User: A phenylalanine sits among charged side chains on a helical face of my target, a MerR family transcriptional regulator from Actinomycetota. The binder is an antibody Fv.

Target: MGEGPATAEETFQIGEVAERVGLSLRTIRHYDEVALVEPSARSAGGFRLYTGRDIDRLAFVKQLKPLDFRIEEMRDLLGTLDQLASTDDPELISSLGDHLEGFVLLAQQRCEALQDQLTIAERVAAALRAELRRARTAST

Starting design: VH: QVQLVQSGAEVKKPGASVKVSCKASGYNVTGDEYHWVRQAPGQGLEWMGRIIFNRGKTKYAPRLQDRVTMTRDTSTSTVYMELSSLRSEDTAVYYCAREYLLNLDYWGQGTTVTVSS VL: DVVMTQSPLSLPVTLGQPASISCKSSQSPVESEGATAPNWFQQRPGQSPRRLIYWTDIRSSGVPDRFSGSGSGTDFTLKISRVEAEDVGVYYCMQGTEEQYTFGQGTRLEIK

A model of the two together, with the target as the first chain:
């Protein structure tokens, strides 16, 4: 990691990161504190400095929010993806793939739960429209 | 910062092959996937395939799979796309692009390949 | 096979006015090889594509805040709140599955 001479990487402070990704400052700080997504650097004044790659990791974690994973599960998932990216060992790739399949199953289960919730919400929305129509007809 | 630098323009006759290179620099590339996309003159973008850098595993667009081969060289952080049995319809600009976390983020400058008799 | 259908294909716009580009995917995200959230690319004349939007609504670095993305399911939209001269070019949506990536046909944005 960080080997050899590299071009200077553009970095961003937490305010711009929050605006671009659509996460609160509190959430982004929390993800740093729990080592889920850490800034790649800090300024001399101690401000968090995020690279484009750090922002992409935050964007990915944001997509996981509907799946209701615990912080540990999200860290485990990111770690699994990082290990898959760094290895060419076929045996390790196979075992990491099995682990990742567990996350695919969990995501599928959460998608089914969300579909059920959507169905209930649509029925409630329809009922509210019916109540509005009744109210407006009574006032005519 | 990430850069994808492609090899220079090529002029080929029908029936020949062309091999285009794309060198990644500015960071460690071992975990990324690399895509090849081409654009014929005045036309849109056509996905050709991708290679997973650390494993060399490929997937090709069905229309091209008989003629395209993608490889990589881990020692030079370079990916390659070779297209064989060239036709005039293969005249295009060929781009490489990097995928990170399911999204394409960086594109090479493009390599013009002209196939003419 | 995912097909991404853009509309309009040609979009003449007056400077300072809004623009809107639609992209529709032929595949539902709930299918077994469900499509990912789309990327939007801008290609200025003579240049490589550059990414504007990913994960439906997240702007890439250096992209002005007049660009925004939205959508869900199979319907996605790129909006420019106030078109500037530098926005001339072709705009592509793209969606991937585990098997392949597919681009829309492109929308050519021009200044009237």
């Amino acid at each position: 990691m960080g080997e050899g001479p590299a071009t200077a990487e553009e970095t961003f402070q937490i305010g711009e990161v929050a605006e671009r990704v659509g996460l609160s400052l509190r959430t982004i700080r929390h993800y740093d504190e729990v080592a889920l997504v850490e800034p790649s650097a800090r300024s001399a004044g101690g401000f968090r400095l995020y690279t484009g790659r750090d922002i992409d990791r935050l964007a990915f974690v944001k997509q996981l929010k509907p799946l209701d994973f615990r912080i540990e599960e999200m860290r485990d998932l990111l770690g699994t993806l990082d290990q898959l990216a760094s290895t060419d060992d076929p045996e390790l790739i196979s075992s990491l793939g099995d682990h990742l399949e567990g996350f695919v199953l969990l995501a599928q289960q959460r998608c089914e739960a969300l579909q059920d919730q959507l169905t209930i919400a649509e029925r409630v929305a329809a009922a509210l429209r019916a109540e509005l129509r009744r109210a407006r007809t009574a006032s005519t | 910062q990430v850069q994808l630098v492609q090899s220079g323009a090529e002029v080929k006759k029908p029936g020949a092959s062309v091999k285009v290179s794309c060198k990644a620099s500015g960071y460690n590339v071992t975990g990324d996937e690399y895509h090849w996309v081409r654009q014929a003159p005045g036309q849109g973008l056509e996905w050709m395939g991708r290679i997973i850098f650390n494993r060399g595993k490929t997937k090709y667009a069905p229309r091209l799979q008989d003629r395209v081969t993608m490889t990589r060289d881990t020692s030079t952080s370079t990916v390659y796309m070779e297209l064989s049995s060239l036709r005039s319809e293969d005249t295009a600009v060929y781009y490489c692009a990097r995928e990170y976390l399911l999204n394409l983020d960086y594109w090479g400058q493009g390599t013009t390949v002209t196939v003419s008799s | 096979d995912v097909v991404m259908t853009q509309s309009p294909l040609s979009l003449p716009v007056t400077l300072g006015q809004p623009a809107s580009i639609s992209c529709k995917s032929s595949q539902s995200p709930v299918e077994s090889e469900g499509a990912t959230a789309p990327n939007w690319f801008q290609q200025r004349p003579g240049q490589s594509p550059r990414r504007l939007i990913y994960w439906t609504d997240i702007r890439s670095s250096g992209v002005p805040d007049r660009f925004s993305g939205s959508g869900s399911g199979t319907d996605f939209t790129l909006k420019i709140s106030r078109v500037e001269a530098e926005d001339v070019g072709v705009y592509y949506c793209m969606q991937g599955t585990e098997e392949q990536y597919t681009f829309g046909q492109g929308t050519r944005l021009e200044i009237k």

How do they meet?

Reply: That residue, target Phe60, lies against VH Leu101 and VL Trp55. Nearby, VH Tyr100 rests on target Arg53, Asp56 and Arg57. The structures are computed, and every shift in binding is a prediction, not a measurement. Numbering is sequential along each chain, and binder residues carry VH or VL.

User: Tell me whether VH Arg55 to Trp affects binding.

Reply: It doesn't appear to in the predictions, so the start remains the incumbent, the best design so far. In CDR-H2, arginine lies against target Ile93. Tryptophan keeps that contact, leans on target Leu84 and hydrogen-bonds to the target backbone at Leu84 and Thr87, without evident benefit.

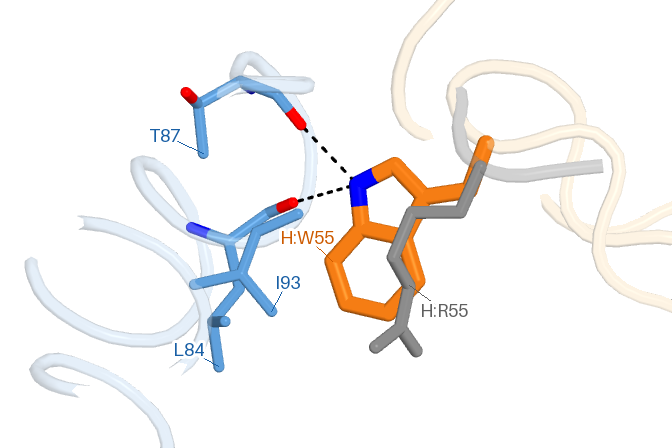
VH Arg55 to Trp, with the old side chain gray, the new one orange, and target Leu84, Thr87 and Ile93 blue. Dashes in these pictures mark polar contacts in a single prediction; the text goes by what most predictions agree on, which may be fewer bonds.

User: Is VH Thr30 to Val likely to make the binder stickier?

Reply: No, predicted binding is unchanged, and the incumbent stays. This CDR-H1 threonine grazes target Ala85 and Ser86. Valine settles against them, but may be too similar in shape to matter.

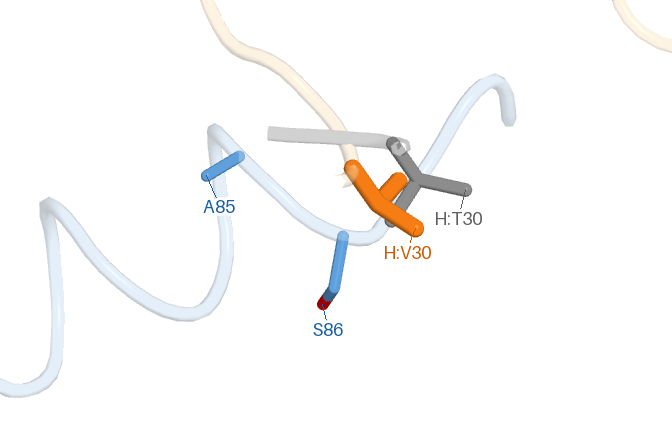
VH Thr30 to Val beside target Ala85 and Ser86.

User: Is binding enhanced by VH Arg98 to Gly?

Reply: No, it is predicted to be greatly diminished. Arginine sits near target Arg53, so removing its charge might seem helpful, yet the glycine design cannot be placed reliably on the target. Perhaps arginine braces the base of CDR-H3 and flexible glycine cannot.

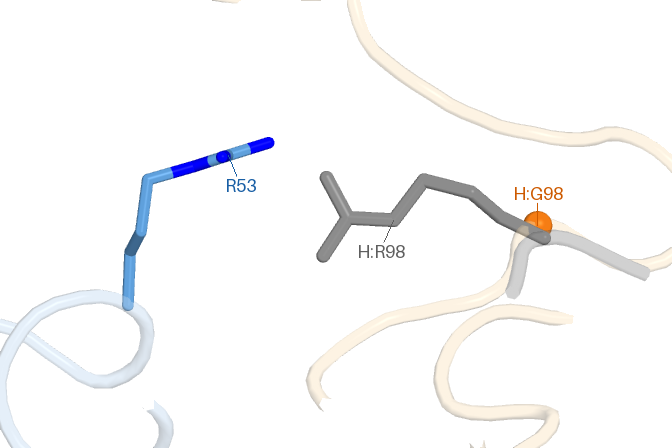
VH Arg98 to Gly, overlaid on the earlier design's pose, with target Arg53.

User: What happens to affinity with VL Ile58 to His?

Reply: Predicted affinity falls sharply. In CDR-L2, isoleucine nestles against target Val21 and Ala59, whereas histidine yields no dependable arrangement of the complex. A polar ring probably suits this nonpolar patch poorly.

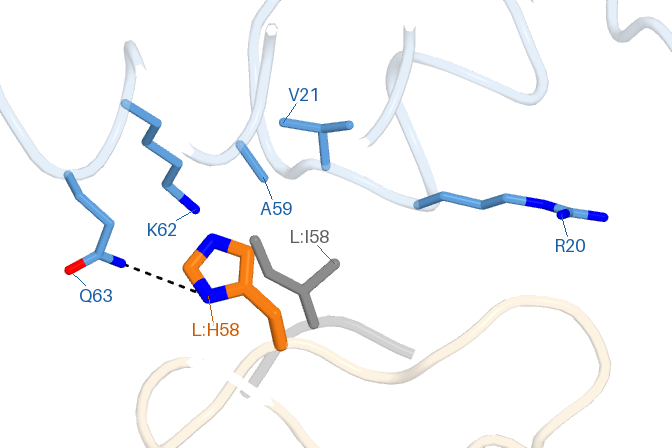
VL Ile58 to His among target Arg20, Val21, Ala59, Lys62 and Gln63.

User: Is the VH Asn54 to Ala design a weaker or stronger partner?

Reply: Stronger, the predictions suggest, and it becomes the incumbent. This CDR-H2 asparagine hydrogen-bonds to the target backbone at Ala85 and Thr87; alanine instead rests on target Ser86. VH Arg55 gains a hydrogen bond to target Leu84's backbone and contact with target Asp88, while VH Asn28 meets target Arg53. A smaller residue may let the loop seat better.

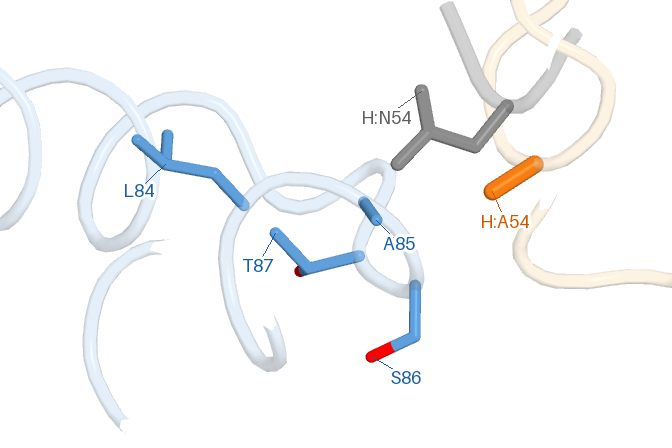
VH Asn54 to Ala beside target Leu84 through Thr87.

User: Tell me whether VH Leu102 to Phe affects binding.

Reply: It seems to: predicted binding improves, and the mutation joins the incumbent. Leucine at this CDR-H3 position makes no lasting contact, but phenylalanine reaches target Phe60 and Leu81, plausibly burying more hydrophobic surface. Elsewhere, VH Arg55 adds a hydrogen bond to target Thr87's backbone, and VH Asn28 leaves target Arg53.

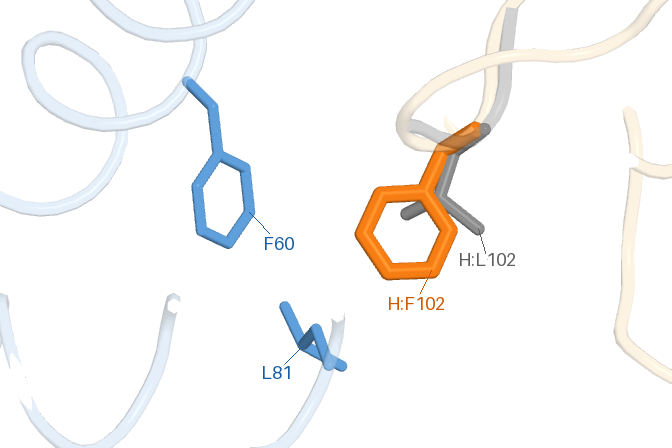
VH Leu102 to Phe with target Phe60 and Leu81.

User: Is VH Ala54 to Asp likely to make the binder stickier?

Reply: No, it is expected to be far less sticky, so alanine stays. Both residues touch target Ser86, but with aspartate, VH Arg55 loses its hydrogen bonds to the target backbone at Leu84 and Thr87. A negative charge may sit badly near backbone carbonyls, or divert the neighboring arginine.

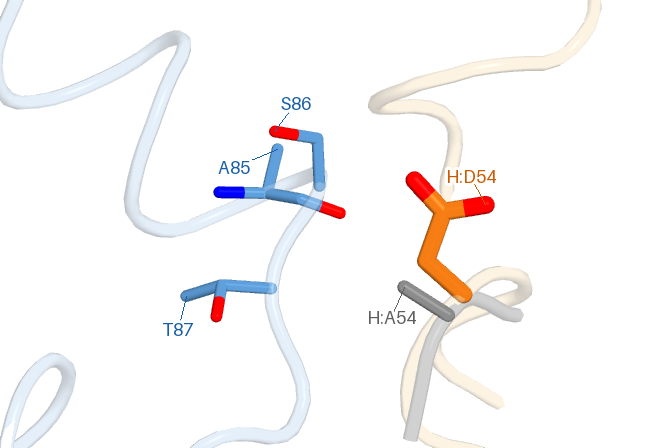
VH Ala54 to Asp beside target Ala85, Ser86 and Thr87.

User: Is binding enhanced by VH Tyr27 to Asp?

Reply: No, computed binding is essentially unaltered, and the incumbent stands. The CDR-H1 tyrosine has no consistent contact, while aspartate brings a like charge near target Glu9. Any repulsion may be offset as VH Asn28 regains target Arg53 and VL Arg59 forms a salt bridge with target Glu19.

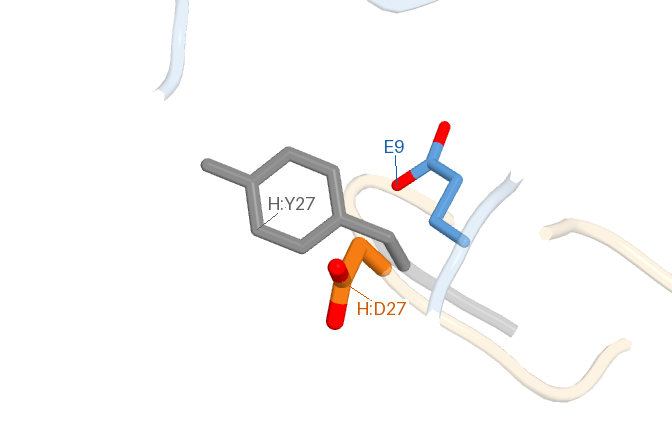
VH Tyr27 to Asp with target Glu9.

User: What happens to affinity when VH Tyr100 to Ala is introduced?

Reply: Modelled affinity falls steeply. This CDR-H3 tyrosine spreads across target Arg53, Asp56 and Arg57, hydrogen-bonding to the last. With alanine, no convincing bound structure emerges, presumably because a methyl group replaces neither the broad ring nor its hydroxyl.

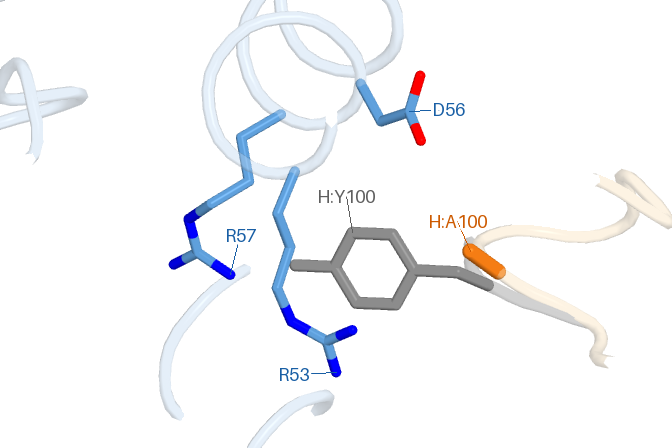
VH Tyr100 to Ala, overlaid on the earlier design's pose, with target Arg53, Asp56 and Arg57.

User: Does VH Ala54 to Ser make a weaker or stronger partner?

Reply: Apparently neither, by prediction, so alanine is retained. Serine keeps the contact with target Ser86 and restores the hydrogen bonds asparagine makes to the target backbone at Ala85 and Thr87. Across all four residues, being small and uncharged seems to matter more than those bonds.

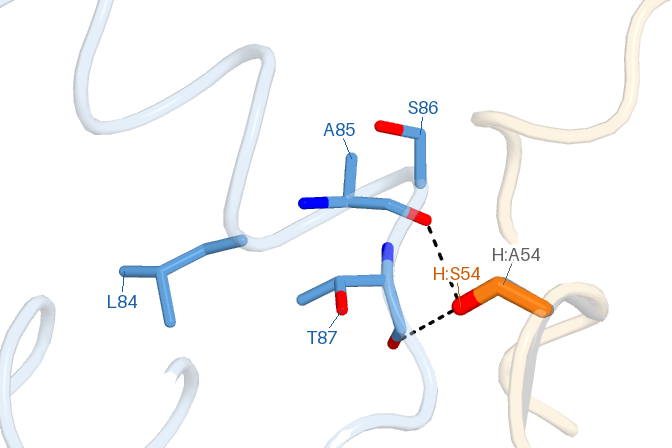
VH Ala54 to Ser beside target Leu84 through Thr87.

User: Tell me whether VL Ser60 to Ala affects binding.

Reply: It isn't predicted to, and the incumbent holds. Either side chain at this CDR-L2 position only brushes target Arg20, so the hydroxyl probably contributes little.

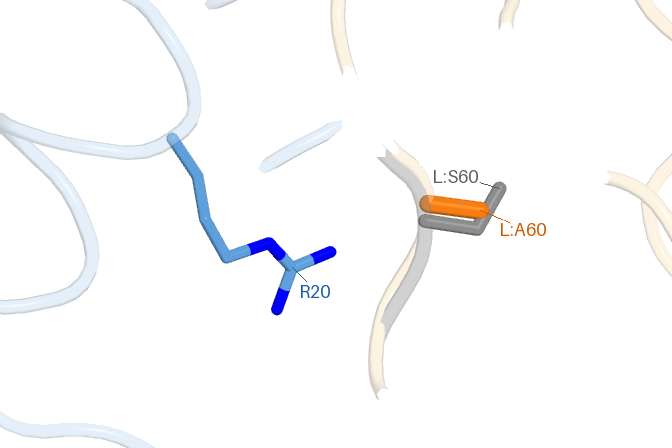
VL Ser60 to Ala near target Arg20.

User: Is VH Asp32 to Tyr likely to make the binder stickier?

Reply: Yes, it is predicted to be stickier, and becomes the incumbent. In CDR-H1, a salt bridge to target Arg53 gives way to a hydrogen bond. VH Tyr100 also gains a hydrogen bond to that arginine, and the like-charged VH Arg98 no longer crowds it, so the benefit may lie in a better arrangement there. Farther off, VL Arg59 pairs with target Glu19, while VH Arg55 loses its bond to target Thr87 and VH Phe102 slips off target Leu81.

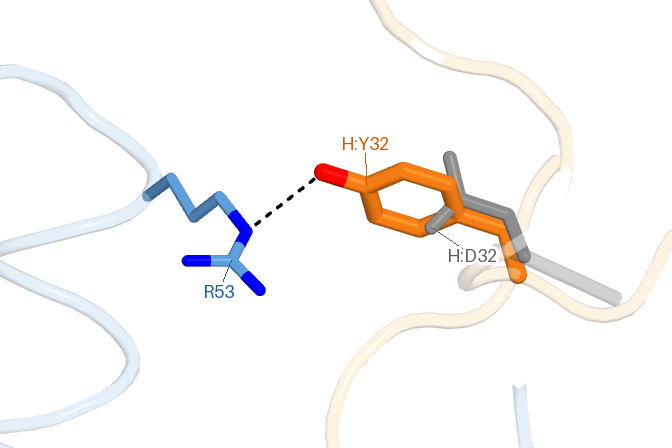
VH Asp32 to Tyr with target Arg53.

User: Is binding enhanced by VH Leu104 to Ile?

Reply: No, modelled binding is essentially unaltered, and leucine stays. Neither isomer engages the target steadily from this CDR-H3 position, which likely explains the indifference.

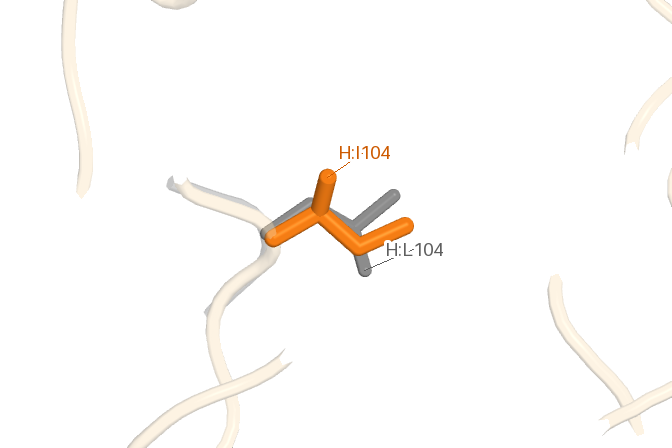
A close-up of VH Leu104 to Ile, with no target residue near enough to draw.

User: What happens to affinity with VH Leu101 to Asp?

Reply: Predicted affinity falls a long way. This CDR-H3 leucine fits against target Arg57 and Phe60, and the aspartate design has no trustworthy placement. Although an acid could pair with arginine, burying a charge beside the phenyl ring probably costs too much.

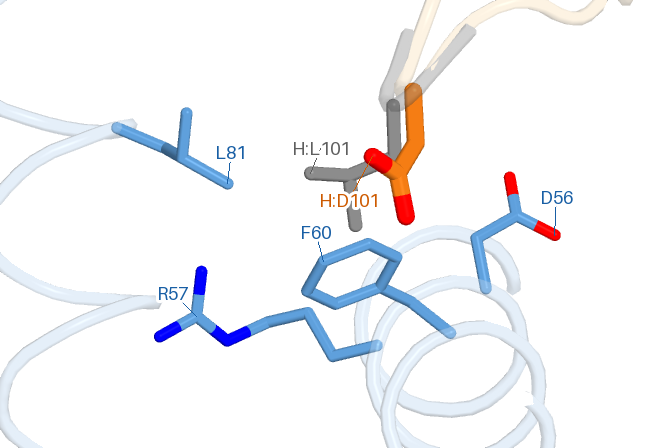
VH Leu101 to Asp, overlaid on the earlier design's pose, with target Asp56, Arg57, Phe60 and Leu81.

User: Is the VL Trp55 to Thr design a weaker or stronger partner?

Reply: Much weaker, it appears from the predictions. The CDR-L2 tryptophan covers target Ala59, Phe60 and Gln63. Threonine touches only the glutamine, and VL Tyr54 also loses target Ala59. The short side chain seems unable to span this stretch of helix.

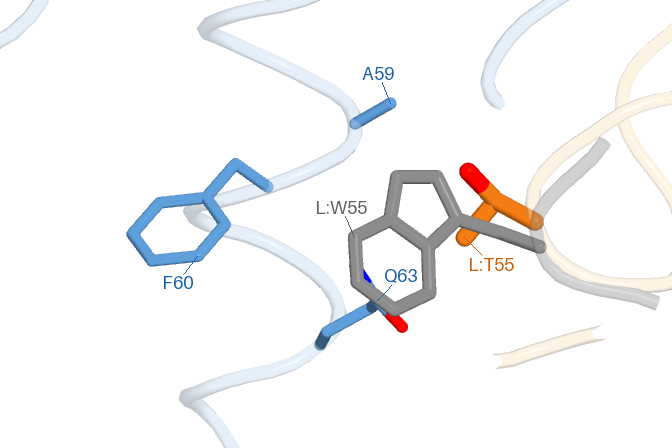
VL Trp55 to Thr with target Ala59, Phe60 and Gln63.

User: Tell me whether VH Arg55 to Trp affects binding in the current incumbent.

Reply: Again it isn't predicted to, so arginine stays. Tryptophan keeps target Ile93 but gives up target Asp88 and the hydrogen bond to target Leu84's backbone. In possible compensation, VH Gly31 bonds backbone to backbone with target Ala85, and VH Phe102 returns to target Leu81.

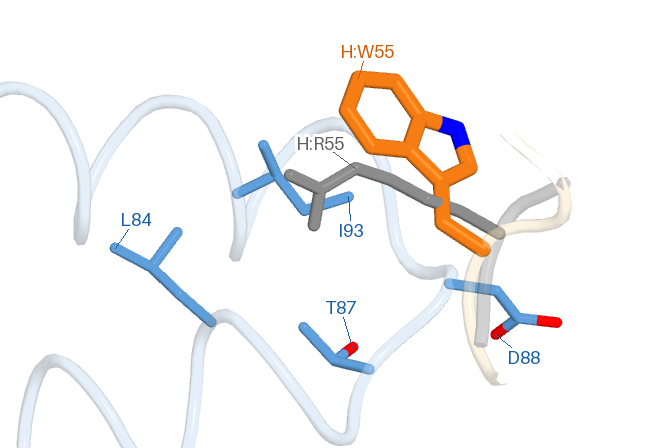
VH Arg55 to Trp among target Leu84, Thr87, Asp88 and Ile93.

User: Which design ranks highest overall?

Reply: The one combining VH Asn54 to Ala, VH Leu102 to Phe and VH Asp32 to Tyr. Its predicted binding is far better than the start's, and its interface is modelled with confidence.

Final design: VH: QVQLVQSGAEVKKPGASVKVSCKASGYNVTGYEYHWVRQAPGQGLEWMGRIIFARGKTKYAPRLQDRVTMTRDTSTSTVYMELSSLRSEDTAVYYCAREYLFNLDYWGQGTTVTVSS VL: DVVMTQSPLSLPVTLGQPASISCKSSQSPVESEGATAPNWFQQRPGQSPRRLIYWTDIRSSGVPDRFSGSGSGTDFTLKISRVEAEDVGVYYCMQGTEEQYTFGQGTRLEIK

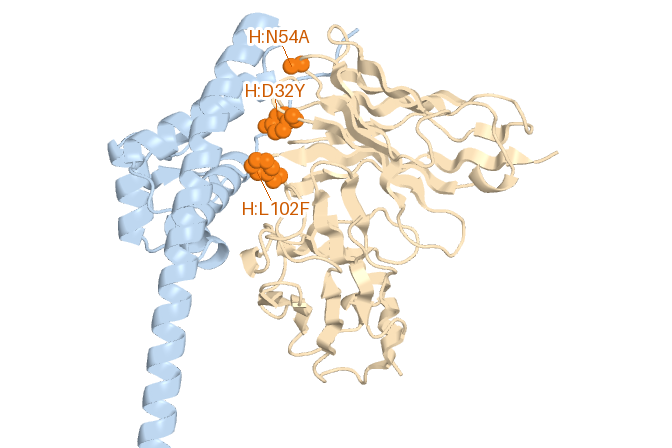
The whole final complex, with the target pale blue, the binder pale orange and side chains that differ from the start as orange spheres.

User: What does this target want from a binder?

Reply: The predictions favor hydrophobic cover around target Ala59 and Phe60, supplied by VH Leu101, VH Phe102, VL Trp55 and VL Ile58. Around target Arg53 and Arg57, they favor rings that can hydrogen-bond, VH Tyr100 and VH Tyr32. Beside target Ser86, they prefer a small, neutral residue, VH Ala54 or Ser54. VL Arg51 and VL Tyr54 engage target Asp56, and VL Arg59 pairs with target Glu19, though no mutation tests those three.

The predictions disfavor aspartate at VH positions 54 and 101, histidine at VL position 58, shrinking VH Tyr100 or VL Trp55, and replacing VH Arg98 with glycine, however awkward its charge looks. Extra contacts at the rim, as with VH Val30, bring no clear predicted gain by themselves.